# Reading a nanobody interface on an archaeal eL8-family protein

The surface this nanobody covers is a β-strand bearing two tyrosines, together with the loop leading into it and neighbouring helices that mix charged and nonpolar side chains. It belongs to the target, an archaeal protein containing a ribosomal protein eL8/eL30/eS12/Gadd45 domain. Every structure and binding effect described here is computed rather than measured.

Target sequence: MSKLIAKIVRNAMASNSCRIGSREVLKDINSAKLIICSRSVSRDVVERLRSNGNSSAYIYTIDKNSMELGRLCGKPFRISIISVMDVSKEDLDALIAEAKTEGSKEGGAFINQ

Starting nanobody sequence: QVQLQESGGGLVQAGGSLRLSCAASGTSFNHNLMGWYRQAPGKQREWVAGITFSGSEFYADFVKGRFTISRDNAKNTVFLQMNSLKPEDTAVYYCNRDYNVNGRSSDPWGKGTQVTVSS

Folding the sequences together gives this model.
């Protein structure tokens, strides 16, 4: 898992600039800059995120289940989805570059629709 | 919903250039990352280039400075300028929203635009 994701999440948790859970994430979606999903996130939630026409948030699905994402956030409970309101353009661009480099190497790593 | 239409392909000699266009219609662009992909016969579709809403550009290694991605957000259009074309660039080229930056899902693919590079 990317060290950059861990840094972004840690900083957002420390500054209270995040939302946890599908209801809170969707409620404040227009303020989000990055949305991190576990493998466990429901397809319905993902489709709602995709169809939001006013959101400019980037969506990043990590290869972790909800218990692992909760642990990443320093919480003893499952987190299937978290949104981040405060992340730099530099960190976002670096995350995109890393994801595309990994995807390019893996070829068929994308999940079917 | 967004509808995407690729154009600008054609037949070109090796060393030549083409400019591909991707026009979006329907609702406004709502994701900042757009991508170009290509698929040669018998091969898997592969990512070529990407561009964010703010203009940051990303390229697959095989591009090696030959292609340039750009976008016009006012016209909901993305372009791929392809220079120094090689026969191995022959493929159908597609654009799509990379709404999930690590590729967990994507919108349905369009028809694409054929690029054929003769030696």
């Amino acid at each position: 898992m990317s060290k950059l994701i861990a840094k972004i999440v840690r900083n957002a948790m420390a500054s209270n600039s995040c939302r946890i859970g599908s209801r809170e994430v969707l409620k404040d979606i227009n303020s989000a800059k990055l949305i991190i999903c576990s493998r466990s996130v429901s397809r319905d939630v993902v489709e709602r995120l995709r169809s939001n026409g006013n959101s400019s948030a980037y969506i990043y699905t990590i290869d972790k289940n909800s218990m692992e994402l909760g642990r990443l956030c320093g919480k003893p409970f499952r987190i299937s989805i978290i949104s981040v309101m405060d992340v730099s353009k530099e960190d976002l661009d670096a995350l995109i570059a890393e994801a595309k480099t990994e995807g390019s190497k893996e070829g068929g790593a994308f999940i079917n629709q | 919903q967004v509808q995407l239409q690729e154009s600008g392909g054609g037949l070109v000699q090796a060393g030549g250039s083409l400019r591909l266009s991707c026009a979006a219609s329907g609702t406004s662009f709502n994701h900042n990352l757009m991508g170009w992909y290509r698929q040669a016969p018998g091969k898997q579709r592969e990512w070529v280039a990407g561009i964010t809403f703010s203009g940051s550009e990303f390229y697959a290694d095989f591009v090696k400075g030959r292609f340039t991605i750009s976008r016009d957000n006012a016209k909901n259009t993305v372009f791929l300028q392809m220079n120094s074309l090689k026969p191995e660039d022959t493929a159908v080229y597609y654009c799509n929203r990379d709404y999930n930056v690590n590729g967990r899902s994507s919108d349905p693919w369009g028809k694409g635009t054929q690029v054929t590079v003769s030696s």

Numbering runs sequentially along each chain and follows no antibody scheme. Mutations are always in the binder, within its three binding loops, CDR1 to CDR3. Each trial is compared with the parent, the best design so far.

## Tyrosine in place of Asn32, alanine in place of Phe58, leucine in place of Tyr99

Asn32 in CDR1 hydrogen-bonds to the target's Ser56 backbone and meets its Tyr58. Phe58 in CDR2 rests on target Asp93, Ile96 and Ala97, and Tyr99 in CDR3 on target Arg50 and Ile59. Do these mutations strengthen the binder's hold?

No, predicted binding gets much weaker, and no reliable complex emerges. Removing two aromatic rings probably costs packing, though no single mutation can be blamed.

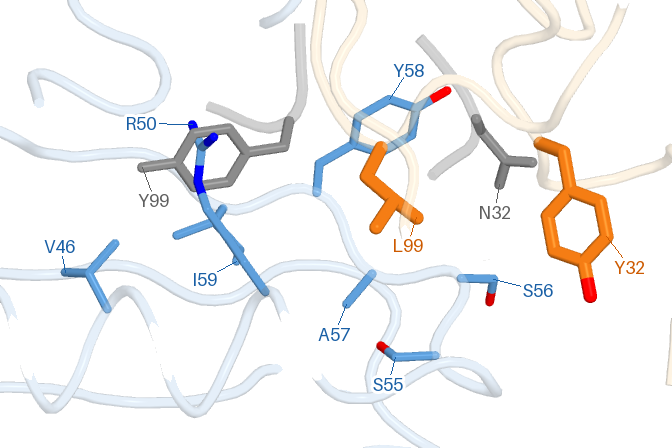
Leucine in place of Tyr99 and tyrosine in place of Asn32 near target Arg50, Tyr58 and Ile59, with old side chains gray, new ones orange and target residues blue. Here and below, any dashes link polar atoms that lie close in one sampled model; a bond that most other predictions lack is treated as absent in the text.

## Tyrosine in place of Phe29, glycine in place of Ser106, isoleucine in place of Pro108

Phe29 in CDR1 grazes target Gly53. In CDR3, Ser106 brushes target Arg50, and Pro108 has no lasting contact. Does this variant outperform the parent?

No, it is predicted to underperform badly, and its placement is uncertain. Such faint contacts do not explain the loss, but adding a glycine and removing a proline may loosen CDR3.

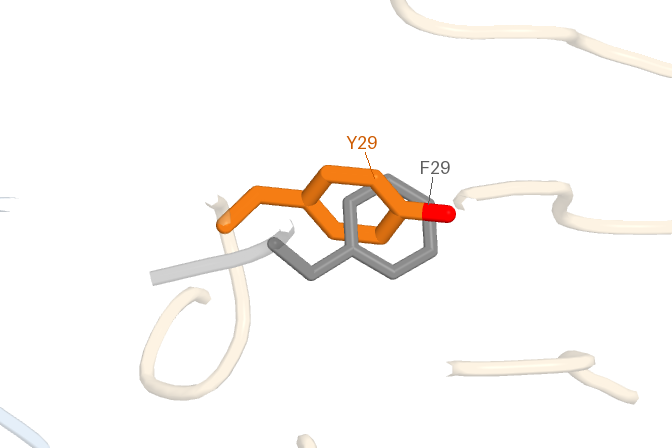
Tyrosine in place of Phe29, with no target residue near enough to draw.

## Glutamate in place of Ser56

The binder's Ser56, in CDR2, hydrogen-bonds to target Lys89 and Asp93. Might the glutamate variant be expected to bind more poorly?

Yes, poorer binding is expected, with no dependable new contacts. Glutamate could pair with the lysine, but it is probably too long here and repelled by the aspartate.

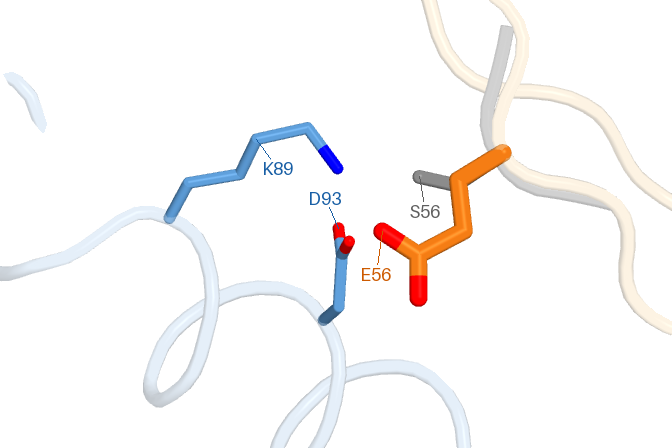
Glutamate in place of Ser56, overlaid on the parent's pose beside target Lys89 and Asp93.

## Threonine in place of Tyr99

Tyr99 lies against target Arg50 and Ile59. Is threonine expected to increase affinity?

No, a large decrease is expected, and the binder has no clear seat on the target. A short, branched side chain probably cannot cover the surface that the ring does.

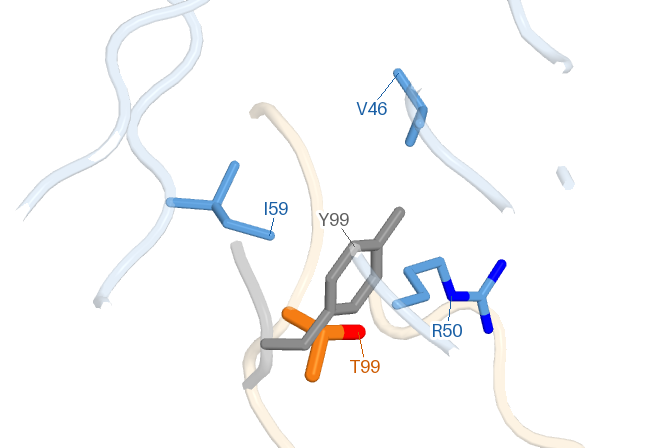
Threonine in place of Tyr99, overlaid on the parent's pose near target Val46, Arg50 and Ile59.

## Methionine in place of Phe58, serine in place of Gly103, asparagine in place of Arg104

Phe58 covers the helix around target Ile96, while Gly103 and Arg104 in CDR3 skim target Phe110. Do these mutations hurt binding?

Yes, they hurt predicted binding severely and leave the interface unresolved. Flexible methionine may be a poor substitute for a flat ring, although the CDR3 mutations could also contribute.

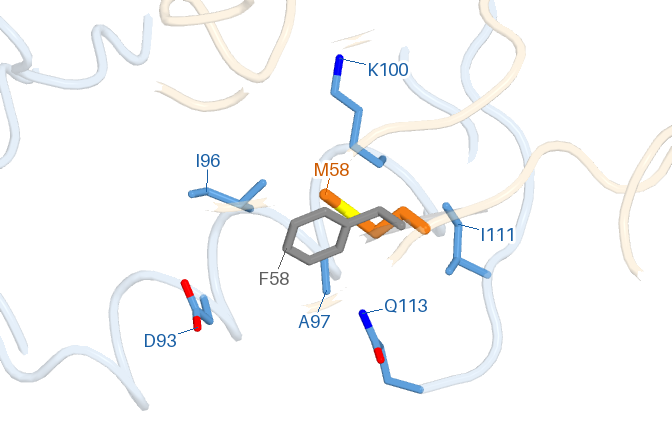
Methionine in place of Phe58, near target Asp93, Ile96 and Ala97.

## Glycine in place of Ser56, glutamate in place of Tyr99, glycine in place of Asp107

Binder Ser56 bonds to target Lys89 and Asp93. Tyr99 leans on target Arg50, with which Asp107 in CDR3 forms a salt bridge. What would you expect from replacing all three?

Expect weaker binding, likely. No trustworthy pose shows whether glutamate takes over the salt bridge. The glycines cannot make the old side-chain bonds and the ring is gone, so any of the three may matter.

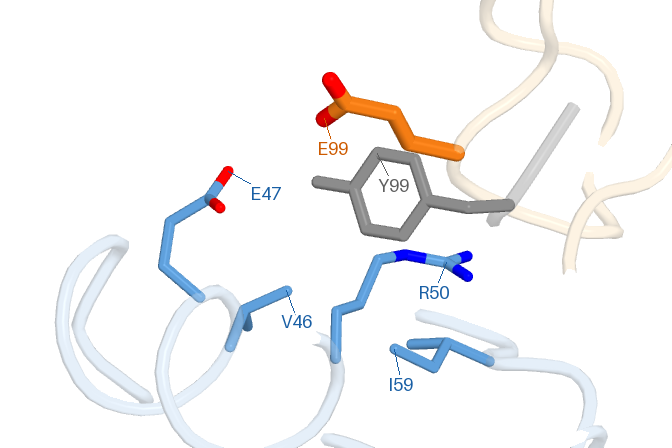
Glutamate in place of Tyr99, near target Glu47, Arg50 and Ile59.

## Serine in place of Asn30, threonine in place of Ser56, aspartate in place of Ser105

Binder Asn30 in CDR1 brushes the loop around target Gly53, binder Ser56 bonds to target Lys89 and Asp93, and Ser105 in CDR3 grazes target Arg50. Do these mutations tighten the hold?

No, modelled binding gets far weaker, without a settled pose. Threonine's extra methyl may disturb the hydrogen bonds, or aspartate may be repelled by target Glu47.

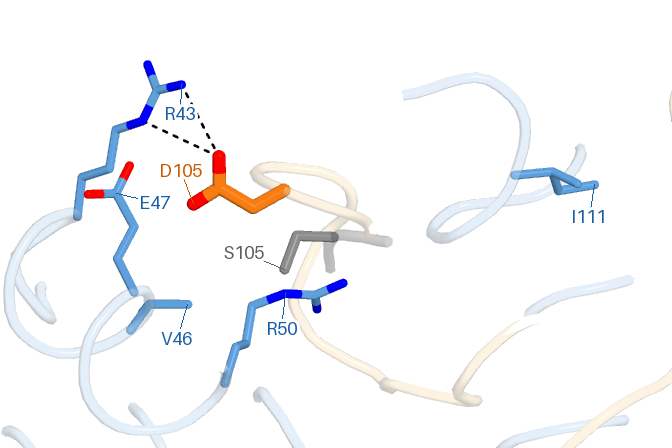
Aspartate in place of Ser105, near target Arg43, Glu47 and Arg50.

## Alanine in place of Asp98, leucine in place of Asn102, serine in place of Arg104

In CDR3, Asp98 forms a salt bridge with target Lys100. Asn102 touches target Tyr60 and Thr61, bonding to the latter's backbone, and Arg104 skims target Phe110. Does this variant bind better than the parent?

No, it is predicted to fall far short, and its contacts cannot be assigned. Alanine and leucine lack polar groups, so the lost salt bridge and hydrogen bond are plausible causes.

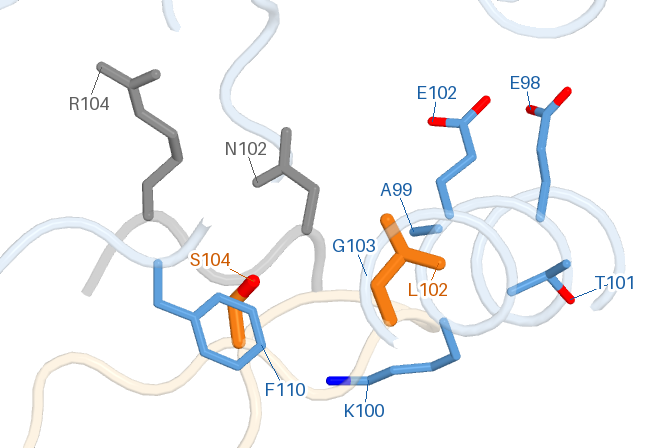
Leucine in place of Asn102 and serine in place of Arg104, overlaid on the parent's pose near target Ala99, Lys100 and Phe110.

## Serine in place of Asn30, leucine in place of Tyr99, proline in place of Asn102

Binder Asn30 lightly touches the target's loop, while Tyr99 and Asn102 hold its strand from Ile59 to Thr61. Might this variant bind more poorly?

Yes, much poorer binding is expected, with no convincing bound arrangement. Tyr99 again loses its ring, and proline may distort CDR3 beside the strand, but the effects cannot be separated.

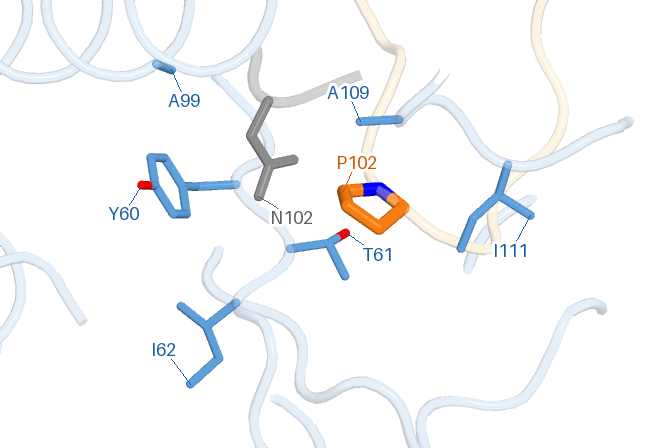
Proline in place of Asn102, overlaid on the parent's pose near target Tyr60 and Thr61.

## Tyrosine in place of His31, glutamine in place of Asn100, phenylalanine in place of Asn102

His31 in CDR1 grazes target Ser55. Asn100 and Asn102 both hydrogen-bond to target Thr61, and they touch its Ile59 and Tyr60 respectively. Are larger side chains expected to raise affinity?

No, a steep drop is expected, and the pose is uncertain. The short asparagines may suit a close approach to the strand that bulkier residues obstruct.

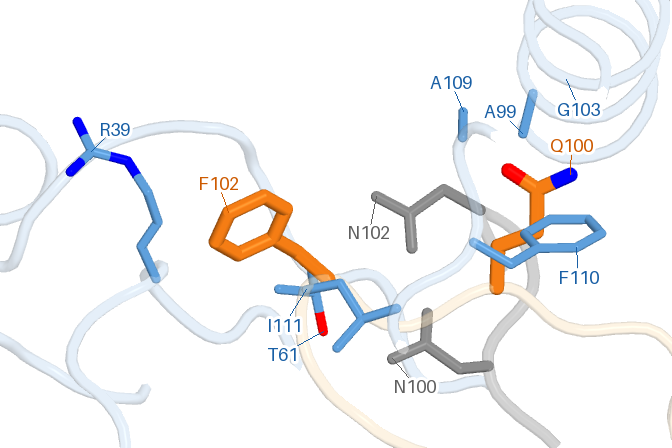
Glutamine in place of Asn100 and phenylalanine in place of Asn102, overlaid on the parent's pose near target Thr61 and Phe110.

## Tryptophan in place of Ser105

Ser105 makes only glancing contact with target Arg50. Does tryptophan hurt binding?

Yes, it hurts computed binding. Tryptophan can stack on arginine, but no reliable pose supports that here. Its bulk may instead disturb how CDR3 sits beside the helix.

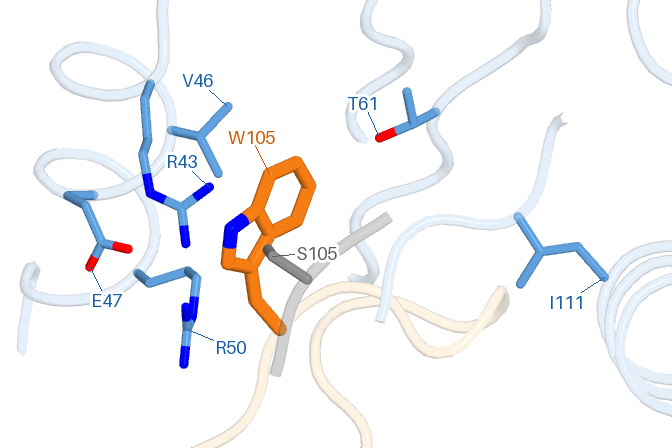
Tryptophan in place of Ser105, near target Arg43, Glu47 and Arg50.

## Glutamine in place of Gly103

Gly103 scarcely reaches target Phe110. What would you expect with glutamine there?

Expect stronger binding, probably. Gln103 rests against target Thr61, and Tyr99 gains a hydrogen bond to the target's Arg50 backbone, although Asn32 loses its hold on target Ser56 and Tyr58. The added side chain seems to extend packing along the strand. This variant becomes the parent.

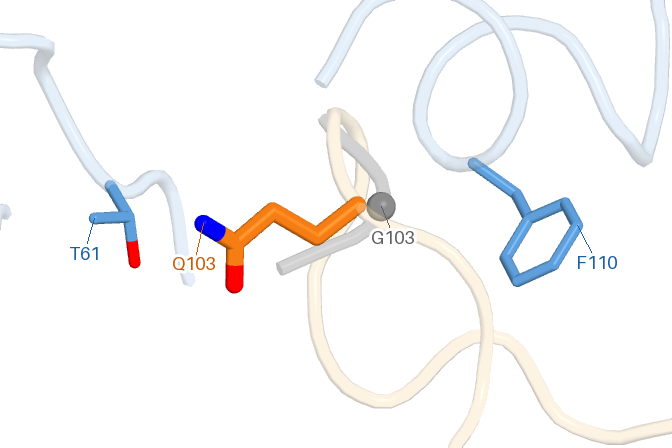
Glutamine in place of Gly103, near target Thr61 and Phe110.

## Isoleucine in place of Ser28, arginine in place of His31, threonine in place of Ser106

In this parent, Ser28 in CDR1 grazes target Gly53, His31 lies against target Ser56, and Ser106 hydrogen-bonds to target Arg50. Do these mutations strengthen the hold?

Yes, they strengthen predicted binding, and all three carry forward. Ile28 settles against target Gly53, while Arg31 and Thr106 keep their predecessors' contacts. Tyr99 trades its bond to the target's Arg50 backbone for a backbone-to-backbone bond with target Ile59, and Asn100 loses its bond to the target's Thr61 backbone. Added packing and strand pairing may explain the shared gain.

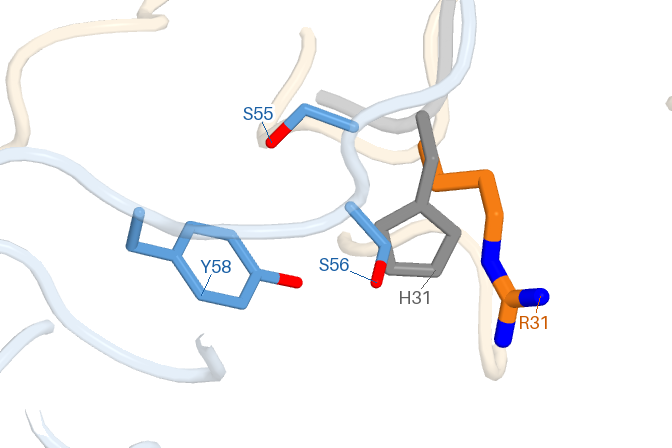
Arginine in place of His31, near target Ser55, Ser56 and Tyr58.

## Tryptophan in place of Asn32

Asn32 now only brushes the target from Ser55 to Tyr58. Does the tryptophan variant outperform the parent?

No, it is predicted to underperform by a wide margin. Trp32 merely grazes target Tyr58, while Tyr99 regains its bond to the target's Arg50 backbone. These contacts do not explain so large a loss; perhaps the ring fits poorly within CDR1.

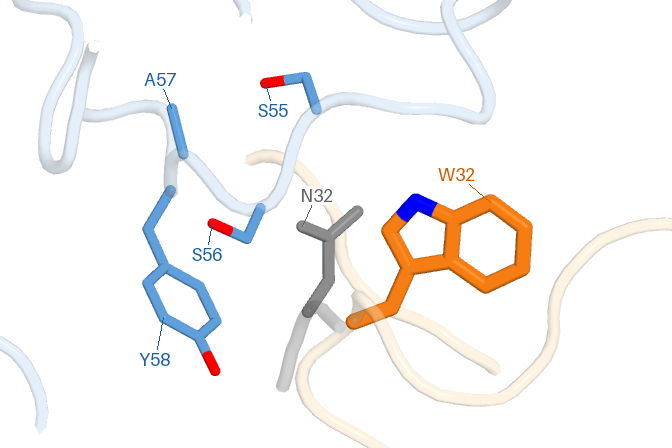
Tryptophan in place of Asn32, beside target Ser55 through Tyr58.

## Aspartate in place of Ser56, proline in place of Asp98, aspartate in place of Asn100

Binder Ser56 bonds to target Lys89 and Asp93, and Asp98 pairs with target Lys100. Asn100 touches target Ile59 and bonds to its Thr61. Might this variant bind more poorly?

Yes, far poorer binding is expected, with no well-defined complex. Possible causes include an acid facing target Asp93, as with glutamate earlier, and proline's inability to form the salt bridge.

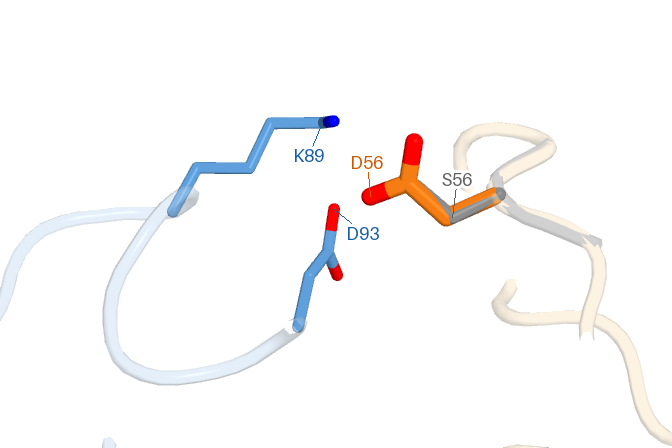
Aspartate in place of Ser56, overlaid on the parent's pose beside target Lys89 and Asp93.

## Valine in place of Phe29, proline in place of Leu33, leucine in place of Val101

In CDR1, Phe29 now has no steady contact, and Leu33 meets target Tyr58 and Ile96. Val101 in CDR3 touches target Tyr58, Tyr60 and Ile96, and its backbone bonds to that of target Ile59. Are these mutations expected to increase affinity?

Yes, an increase is expected, and all three are kept. The binder shifts, and Leu101 retains valine's contacts while also reaching target Leu95 and Ala99. Pro33 rests on target Ser56 and Tyr58, and Val29 makes no lasting contact. Arg31 and Asn32 gain bonds to the target's backbone at Asn30 and Gly53 respectively, and Phe53 meets target Ser56, while Asn100 releases target Ile59 and Thr61. Leucine plausibly fills the space between strand and helix better, though its contribution is not isolated.

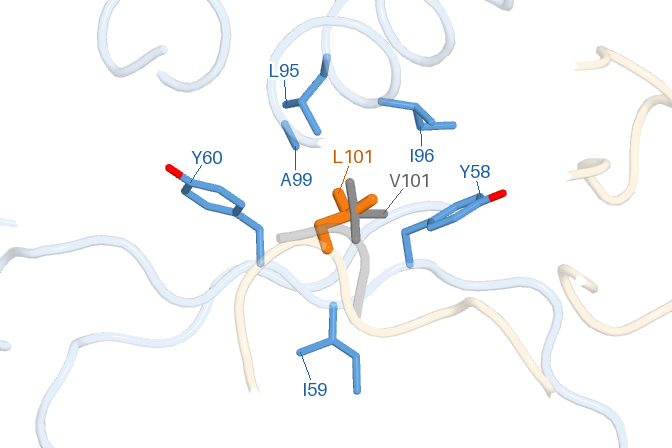
Leucine in place of Val101, among target Tyr58, Tyr60, Leu95, Ile96 and Ala99.

## Glycine in place of Phe53, leucine in place of Glu57, proline in place of Arg104

In CDR2, Phe53 touches target Ser56, and Glu57 has no steady partner on the target. Arg104 lies against target Gln113, near the like charge of target Arg43. Do these mutations hurt binding?

Yes, they hurt modelled binding. Gly53 and Leu57 make no stable contact, Pro104 skims target Phe110, and Arg31 loses its bond to target Asn30. Lost packing may outweigh any relief from charge repulsion.

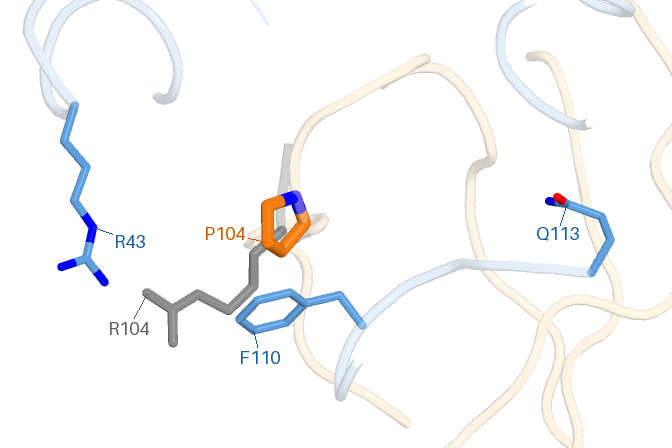
Proline in place of Arg104, near target Arg43, Phe110 and Gln113.

## What the predictions favor

The best design is predicted to bind far better than the starting nanobody. Its mutations give it Ile28, Val29, Arg31, Pro33, Leu101, Gln103 and Thr106.

Final sequence: QVQLQESGGGLVQAGGSLRLSCAASGTIVNRNPMGWYRQAPGKQREWVAGITFSGSEFYADFVKGRFTISRDNAKNTVFLQMNSLKPEDTAVYYCNRDYNLNQRSTDPWGKGTQVTVSS

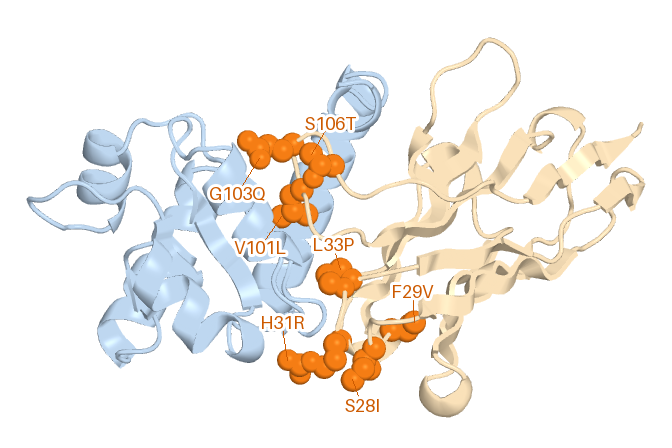
The whole final complex, with the target pale blue, the binder pale orange and side chains that differ from the start as orange spheres.

The predictions favor a CDR3 that pairs with the target's strand, bonding to its Ile59 through the backbone at binder positions 99 and 101. The preferred side chains are aromatic at 99, aliphatic at 101, and amides at 102 and 103 beside target Thr61. Around this core, the best design keeps Phe58 on the target's helix, small polar Ser56 between target Lys89 and Asp93, and acidic Asp98 and framework Trp47 against target Lys100. CDR1 adds hydrogen bonds to the target's backbone.

Single mutations support glutamine at binder position 103 and argue against threonine at 99, glutamate at 56, and tryptophan at 32 or 105. Less directly, the combined trials suggest avoiding the loss of the ring at 58, the acid at 98 or the asparagine at 102.